A lone arginine caps a run of hydrophobic strand residues on the target, a phosphotransferase from Pseudomonadota (the sequence may be just one domain). That strand, an adjacent helix and nearby loops formed the site for a 75-residue helical minibinder. The structures and binding effects described here were computed, and only experiments could confirm them.

Target sequence: MLEKREWASLIPHAGTMCLLDEVMDWDATRLHARSASHLRPDNPLRADGMLHAVNLCEYAAQAMAVHGALRGRQAGGPAQPGLLVALRDVVLRVERIDDLPRRLQVHVECLIAMPGSLQYGFRVEHRGSLLASGRAAVMLQQGR

Starting binder: MSLLARLLQIMYDSMDEEEKKAFRKGEHPDGIILYGYNVYEKAREAGFSEDEADEIVRKAFKKKIKEFKKRRKRR

Co-folded model of the target and the binder:
């Protein structure tokens, strides 16, 4: 388990926009994170007092970013920033998440790695029940 | 707020209730996020403010989603 201070500087999201709390476990292909940020009143994703379940795709994107950063650091190379460019087969089992009383469990798995692009599967659970699942395409960007 | 988070919220808000129900079941354009980035970036390059670019993206998303809805049964 990694606490936020051990990975948060590796991603560009800061302050209240850093949605994940802990990395529970990870390896070269997958990462499990958890979060209670959906319960925070100052969560920047709230709209009209509600946190829409579509925002679970942003939770998943941040978990993918953390996974990529941890992989890159472990391999001794520079982190490659990634841009989520496509969503496929997104399923949302709920309409809102701001009223869920326990932590969100965010799982991401790199299913395909090609030069310049990755394909991830993701799922988000609450108390053992699926809230969201889908696939995402991530385009890796080389900064100068 | 990250640009991805803004695009997700703009996309979802651009949908009517039937479109939202379809989205929640996986019926949506695969490349809509990249499309949104491209529309947003072109608007910003043209000198539109962040808020103006968001509105341009919202209109583009509405059109894209309606086109997808019309064509999904031909697949």
């Amino acid at each position: 388990m990694l606490e936020k201070r051990e990975w948060a500087s590796l991603i560009p999201h800061a302050g209240t926009m850093c949605l994940l709390d802990e990395v529970m476990d990870w390896d070269a292909t997958r990462l499990h994170a958890r979060s209670a940020s959906h319960l925070r009143p100052d969560n920047p994703l709230r709209a009209d007092g509600m946190l829409h379940a579509v925002n679970l795709c942003e939770y998943a994107a941040q978990a993918m970013a953390v996974h990529g950063a941890l992989r890159g650091r472990q391999a001794g190379g520079p982190a490659q920033p990634g841009l989520l460019v496509a969503l496929r087969d997104v399923v949302l089992r709920v309409e809102r998440i701001d009223d869920l009383p326990r932590r969100l469990q965010v799982h991401v798995e790199c299913l395909i790695a090609m030069p310049g692009s990755l394909q991830y599967g993701f799922r988000v659970e609450h108390r053992g029940s699926l809230l969201a699942s889908g696939r995402a395409a991530v385009m890796l960007q080389q900064g100068r | 707020m990250s640009l991805l988070a803004r695009l997700l919220q703009i996309m979802y808000d651009s949908m009517d209730e039937e479109e939202k129900k379809a989205f929640r079941k996986g019926e949506h354009p695969d490349g809509i996020i990249l499309y949104g980035y491209n529309v947003y970036e072109k608007a910003r390059e043209a000198g539109f403010s962040e808020d103006e670019a968001d509105e341009i993206v919202r209109k583009a998303f509405k059109k894209k989603i309606k086109e997808f809805k019309k064509r999904r049964k031909r697949r």

The binder's first helix lay against the target helix bearing V54 and E58. Its second helix, the following loop and its third helix ran along target residues L83 to E95, including that arginine, R88. This design began as the current lead.

Trial 1 combined L4->R, Y12->F and R24->I in the binder. L4 had rested on target L84 and Y12 on target V54, while R24 leaned on target L92, hydrogen-bonded to it backbone to backbone and formed a salt bridge with target E95. The variant was predicted to bind much more weakly. No reliable pose emerged, though a charge beside L84 and the loss of one beside E95 were plausible liabilities.

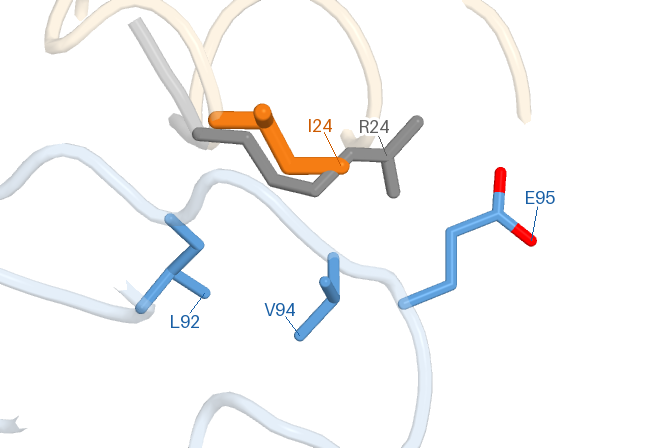
R24->I near target L92, V94 and E95, with the old side chain gray, the new one orange and the target blue. The close-ups each come from a single predicted structure, whose polar contacts are dashed; some don't hold up in repeat predictions, and the text doesn't count them.

Trial 2 made S2->Y, I33->V and Y37->L. S2 had hydrogen-bonded to target E58, I33 had covered target L84, V85 and L87, and Y37 had met target L83. Together they were predicted to diminish binding. The smaller side chains kept their partners, but Y2 traded the hydrogen bond for contact with target M17, and binder M1 lost its packing, suggesting a disturbed N-terminus.

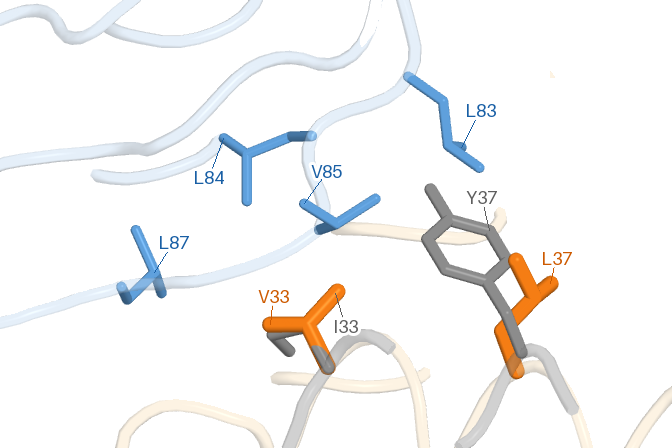
I33->V and Y37->L beside target L83, L84, V85 and L87.

Trial 3 brought D30->E, G31->N, I32->L and K63->N. D30 had a backbone hydrogen bond to target L87 and a salt bridge to target R88, G31 grazed target V85, and the others had no lasting target contact. This design was predicted to bind more tightly and became the current lead. E30 preserved the aspartate's interactions, and N31 brushed target V85 and A86. Such similar contacts left the gain unexplained.

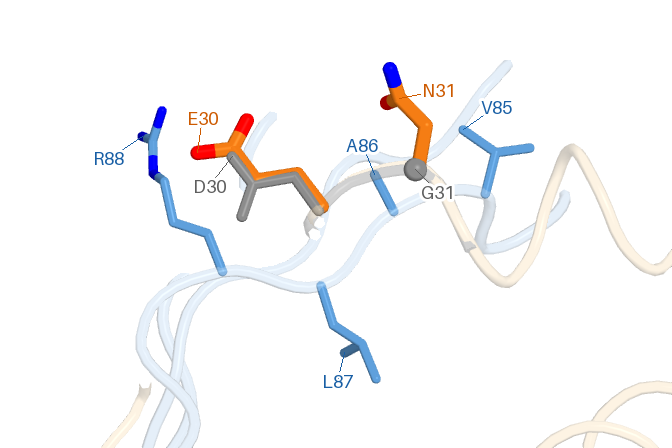
D30->E and G31->N alongside target V85, A86, L87 and R88.

Trial 4 tested Q9->V, R24->S and E30->Q. Q9 had hydrogen-bonded to target N55 and the backbone of target L45, while R24 and E30 paired with target E95 and R88. Binding was predicted to diminish sharply. Those hydrogen bonds and salt bridges vanished, as did backbone bonds from binder positions 24, 28 and 30. Despite a new bond from binder Y37 to target L84, the combined polar losses probably loosened the interface.

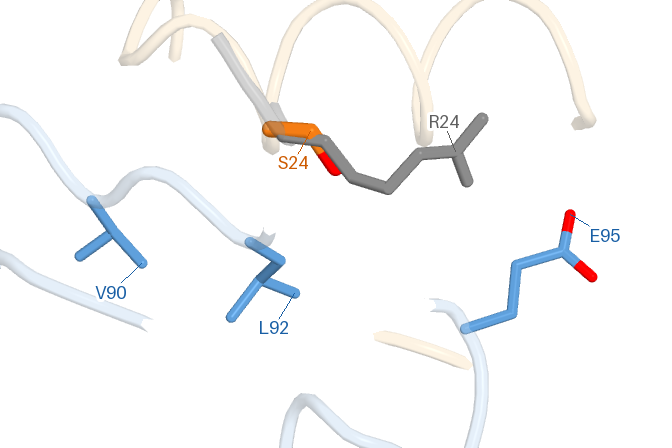
R24->S with target V90, L92 and E95.

Trial 5 changed only Y12->R, replacing the ring that lay on target V54. The variant was predicted to bind more weakly. R12 still reached V54 and added packing and a hydrogen bond with target H52, so an aromatic ring may simply cover that valine better than a flexible, charged chain does.

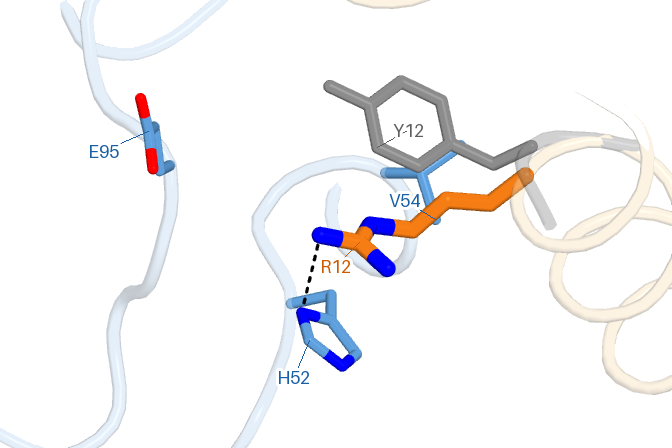
Y12->R near target H52, V54 and E95.

Trial 6 introduced R44->K, E67->K and R74->K, at binder positions without steady target contact. The set was predicted to boost binding and was carried forward. The lysines also stayed off the target, so any benefit was presumably indirect, perhaps through the binder's charge or helix stability.

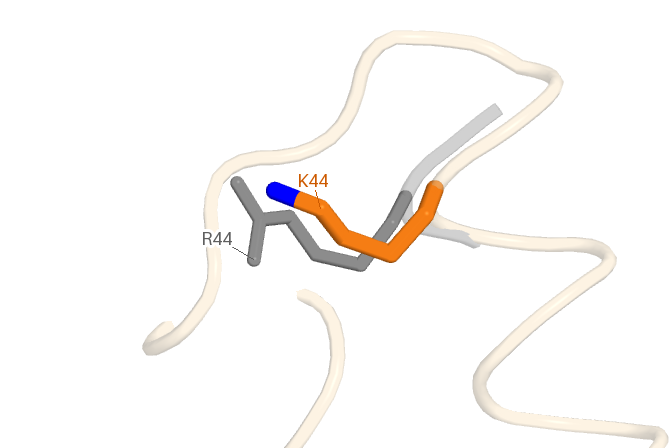
R44->K, with no target residue close enough to draw.

Trial 7 applied S2->G, H28->Y and Y37->P. S2 had bonded to target E58 and Y37 had rested on target L83, while H28 lay against target L87, R88 and V90 and hydrogen-bonded to the V90 backbone. The result was predicted to bind far more weakly. Y28 disengaged, G2 and P37 only skimmed the target, and binder E30 lost its backbone bond. Tyrosine may have fitted the histidine's niche poorly, and proline may have distorted the third helix.

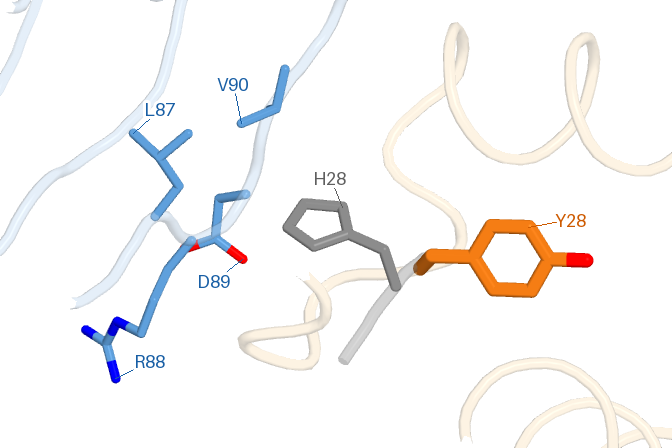
H28->Y beside target L87, R88, D89 and V90.

Trial 8 made the single substitution Y35->I, at a third-helix position with no persistent target contact. It was predicted to boost binding, giving a new current lead. I35 did not engage the target either, and binder I33 lost contact with target L87. The contacts offered no explanation, although the binder's own packing might have improved.

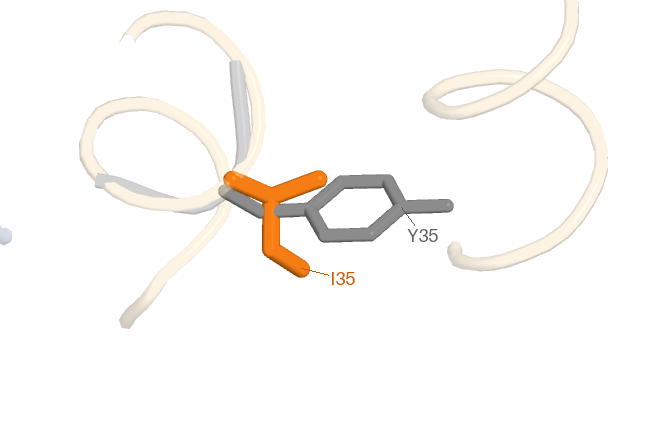
Y35->I, with no target residue within drawing range.

Trial 9 grouped L4->F, L8->H, R24->K and E30->D. L4 had touched target L84, L8 target C57 and E58, R24 target L92 and E95, and E30 target L87 and R88. Much weaker binding was predicted, and the complex could not be modelled reliably. Aspartate had already been accommodated at position 30, so suspicion fell more on the others, including the aromatic rings that replaced the leucines.

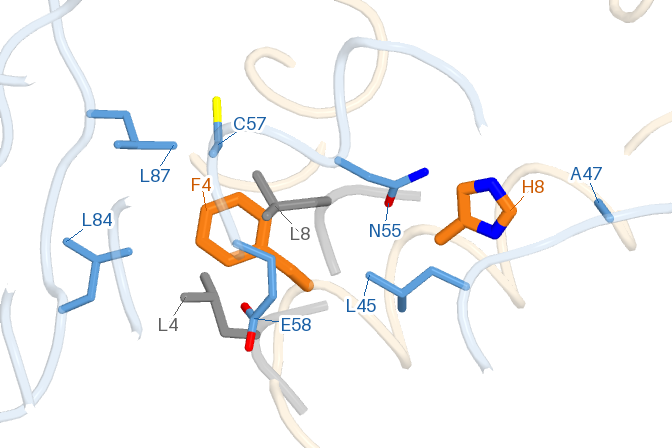
L4->F and L8->H among target residues including C57, E58, L84 and L87.

Trial 10 joined R24->K, Y37->F and F61->M. R24 had engaged target L92 and E95, Y37 had met target L83, and F61 had no regular target partner. These were predicted to diminish binding greatly. Yet K24 kept the backbone bond and salt bridge, and F37 stayed on L83. The contacts did not account for the drop, and altered binder packing around position 61 was only one possibility.

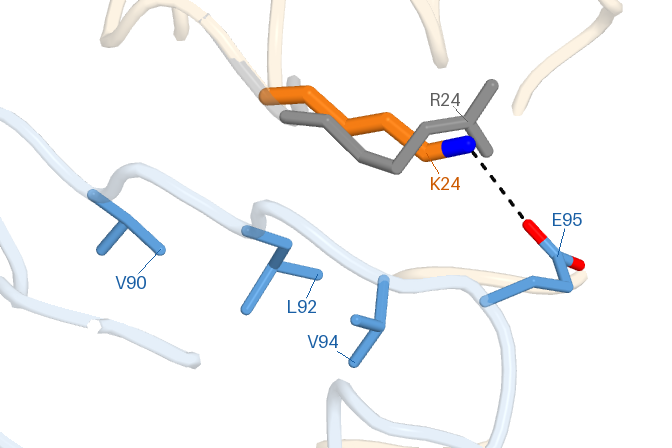
R24->K near target V90, L92, V94 and E95.

Trial 11 comprised S2->T, F23->L, R24->F and L34->V. S2 had bonded to target E58, F23 had spanned target V54, V90 and L92, R24 had held target L92 and E95, and L34 had packed and backbone-bonded with target V85. The variant was predicted to bind much more weakly. T2 retained its bond, but L23 and V34 scarcely reached the target and F24 kept only its packing on L92. Backbone bonds from binder G26 and E30 also disappeared, suggesting that this stretch had peeled away.

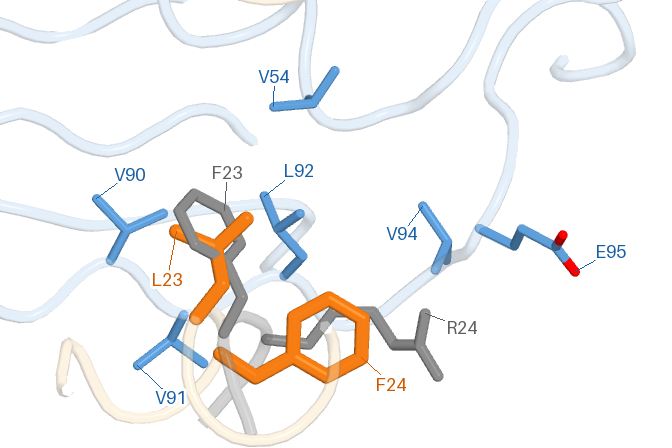
R24->F and F23->L facing target V54, V90, L92 and E95.

Trial 12 took L8->R alone, replacing the leucine nestled against target C57 and E58. It was predicted to diminish binding severely, and no dependable pose was found. Although E58 offered an opposite charge, this spot probably required a compact, nonpolar side chain.

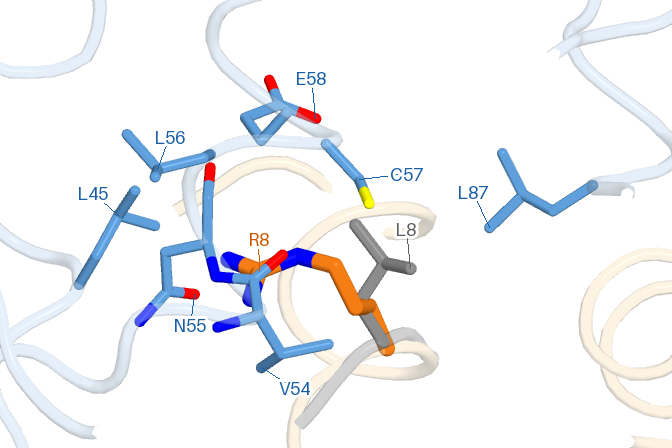
L8->R laid onto the earlier design's pose, near target V54, C57, E58 and L87.

Trial 13 used R24->I, L34->F and K59->E. R24 had contacted target L92 and E95, L34 had sat on target V85, and K59 had no stable target contact. The design was predicted to bind far more weakly. I24 and F34 kept their backbone bonds and packing, but the E95 salt bridge was gone and binder H28 and I33 shifted their contacts. The missing charge pair may have contributed.

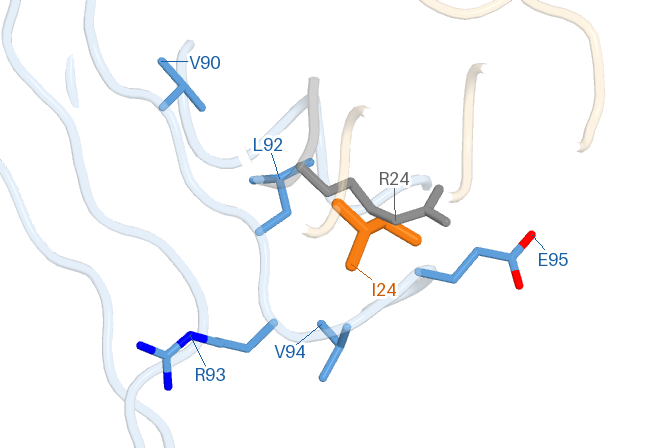
R24->I beside target V90, L92, R93 and E95.

Trial 14 set L8->K, E30->N and A60->G together. L8 had lain on target C57 and E58, E30 had met target L87 and R88, and A60 had no consistent target contact. The trio was predicted to diminish binding steeply, leaving no trustworthy pose. Given the result with arginine, a charge at position 8 seemed the likeliest cause.

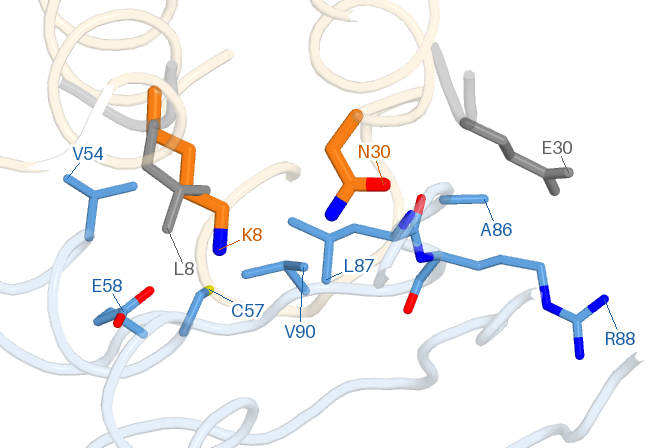
E30->N and L8->K laid onto the earlier design's pose, near target C57, E58, L87 and R88.

Trial 15 involved L4->A, R24->I, G26->M and I33->R. L4 had touched target L84, R24 target L92 and E95, and I33 target L84 and V85, while G26 backbone-bonded to target V90. Far weaker binding was predicted. The binder adopted a different pose, with A4 on target H52 and the other substituted residues disengaged. Losing the loop's flexible glycine and placing a charge on the hydrophobic strand could each have contributed.

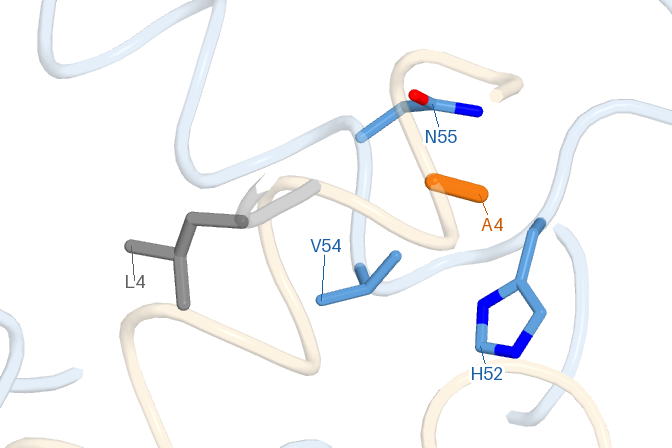
L4->A with target H52, V54 and N55, the old binder laid onto the new pose.

Trial 16 assembled M1->V, Q9->I, R24->L and E30->F. M1 had rested on target L45, Q9 had bonded to target L45 and N55, R24 had held target L92 and E95, and E30 had met target L87 and R88. This variant was predicted to bind much more weakly. V1 moved to target P44, I9 lost the hydrogen bonds, L24 switched its backbone bond to target V90, and F30 settled on target A86. Without these polar side chains, the binder appeared to slip out of register.

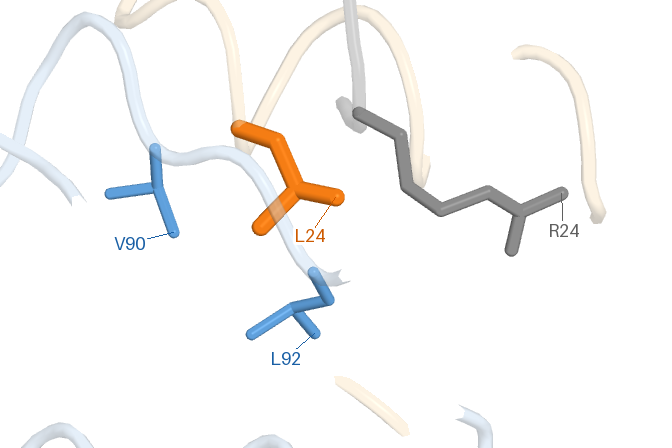
R24->L with target V90 and L92, the old binder laid onto the new pose.

The best design overall came from trial 8, had a confidently modelled interface, and was predicted to bind far more tightly than the start. It carried D30->E, G31->N, I32->L, Y35->I, R44->K, K63->N, E67->K and R74->K, of which only E30 steadily contacted the target.

Final binder: MSLLARLLQIMYDSMDEEEKKAFRKGEHPENLILIGYNVYEKAKEAGFSEDEADEIVRKAFKNKIKKFKKRRKKR

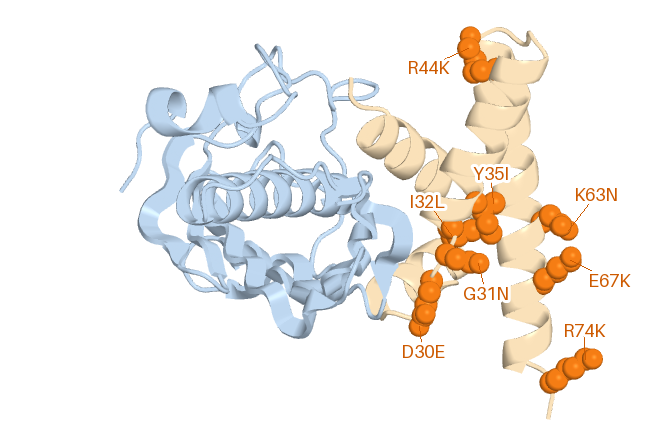
The whole final complex, with the target pale blue, the binder pale orange and side chains that differ from the start as orange spheres.

For this target, the predictions favored leucine at binder position 8 against target C57 and E58, and tyrosine over arginine at position 12 against target V54. Evidence for the other contacts came from combined substitutions and was less certain. It favored hydrophobic binder residues L4, I33, L34 and Y37 along target L83 to V85, and an aromatic F23 over target V54, V90 and L92. Binder S2 and Q9 supplied hydrogen bonds to the target helix, while R24, G26, H28, E30 and L34 bonded to the target backbone between V85 and L92.

The predictions also favored arginine at binder position 24, opposite target E95, although it was never replaced alone, and an acidic residue at position 30, although its salt bridge to target R88 was absent from the final model. They argued against positive charge at position 8, against stripping out polar anchors, and against changes that disrupt the backbone pairing. The predicted gains came with that interface largely intact, mostly alongside substitutions away from the target.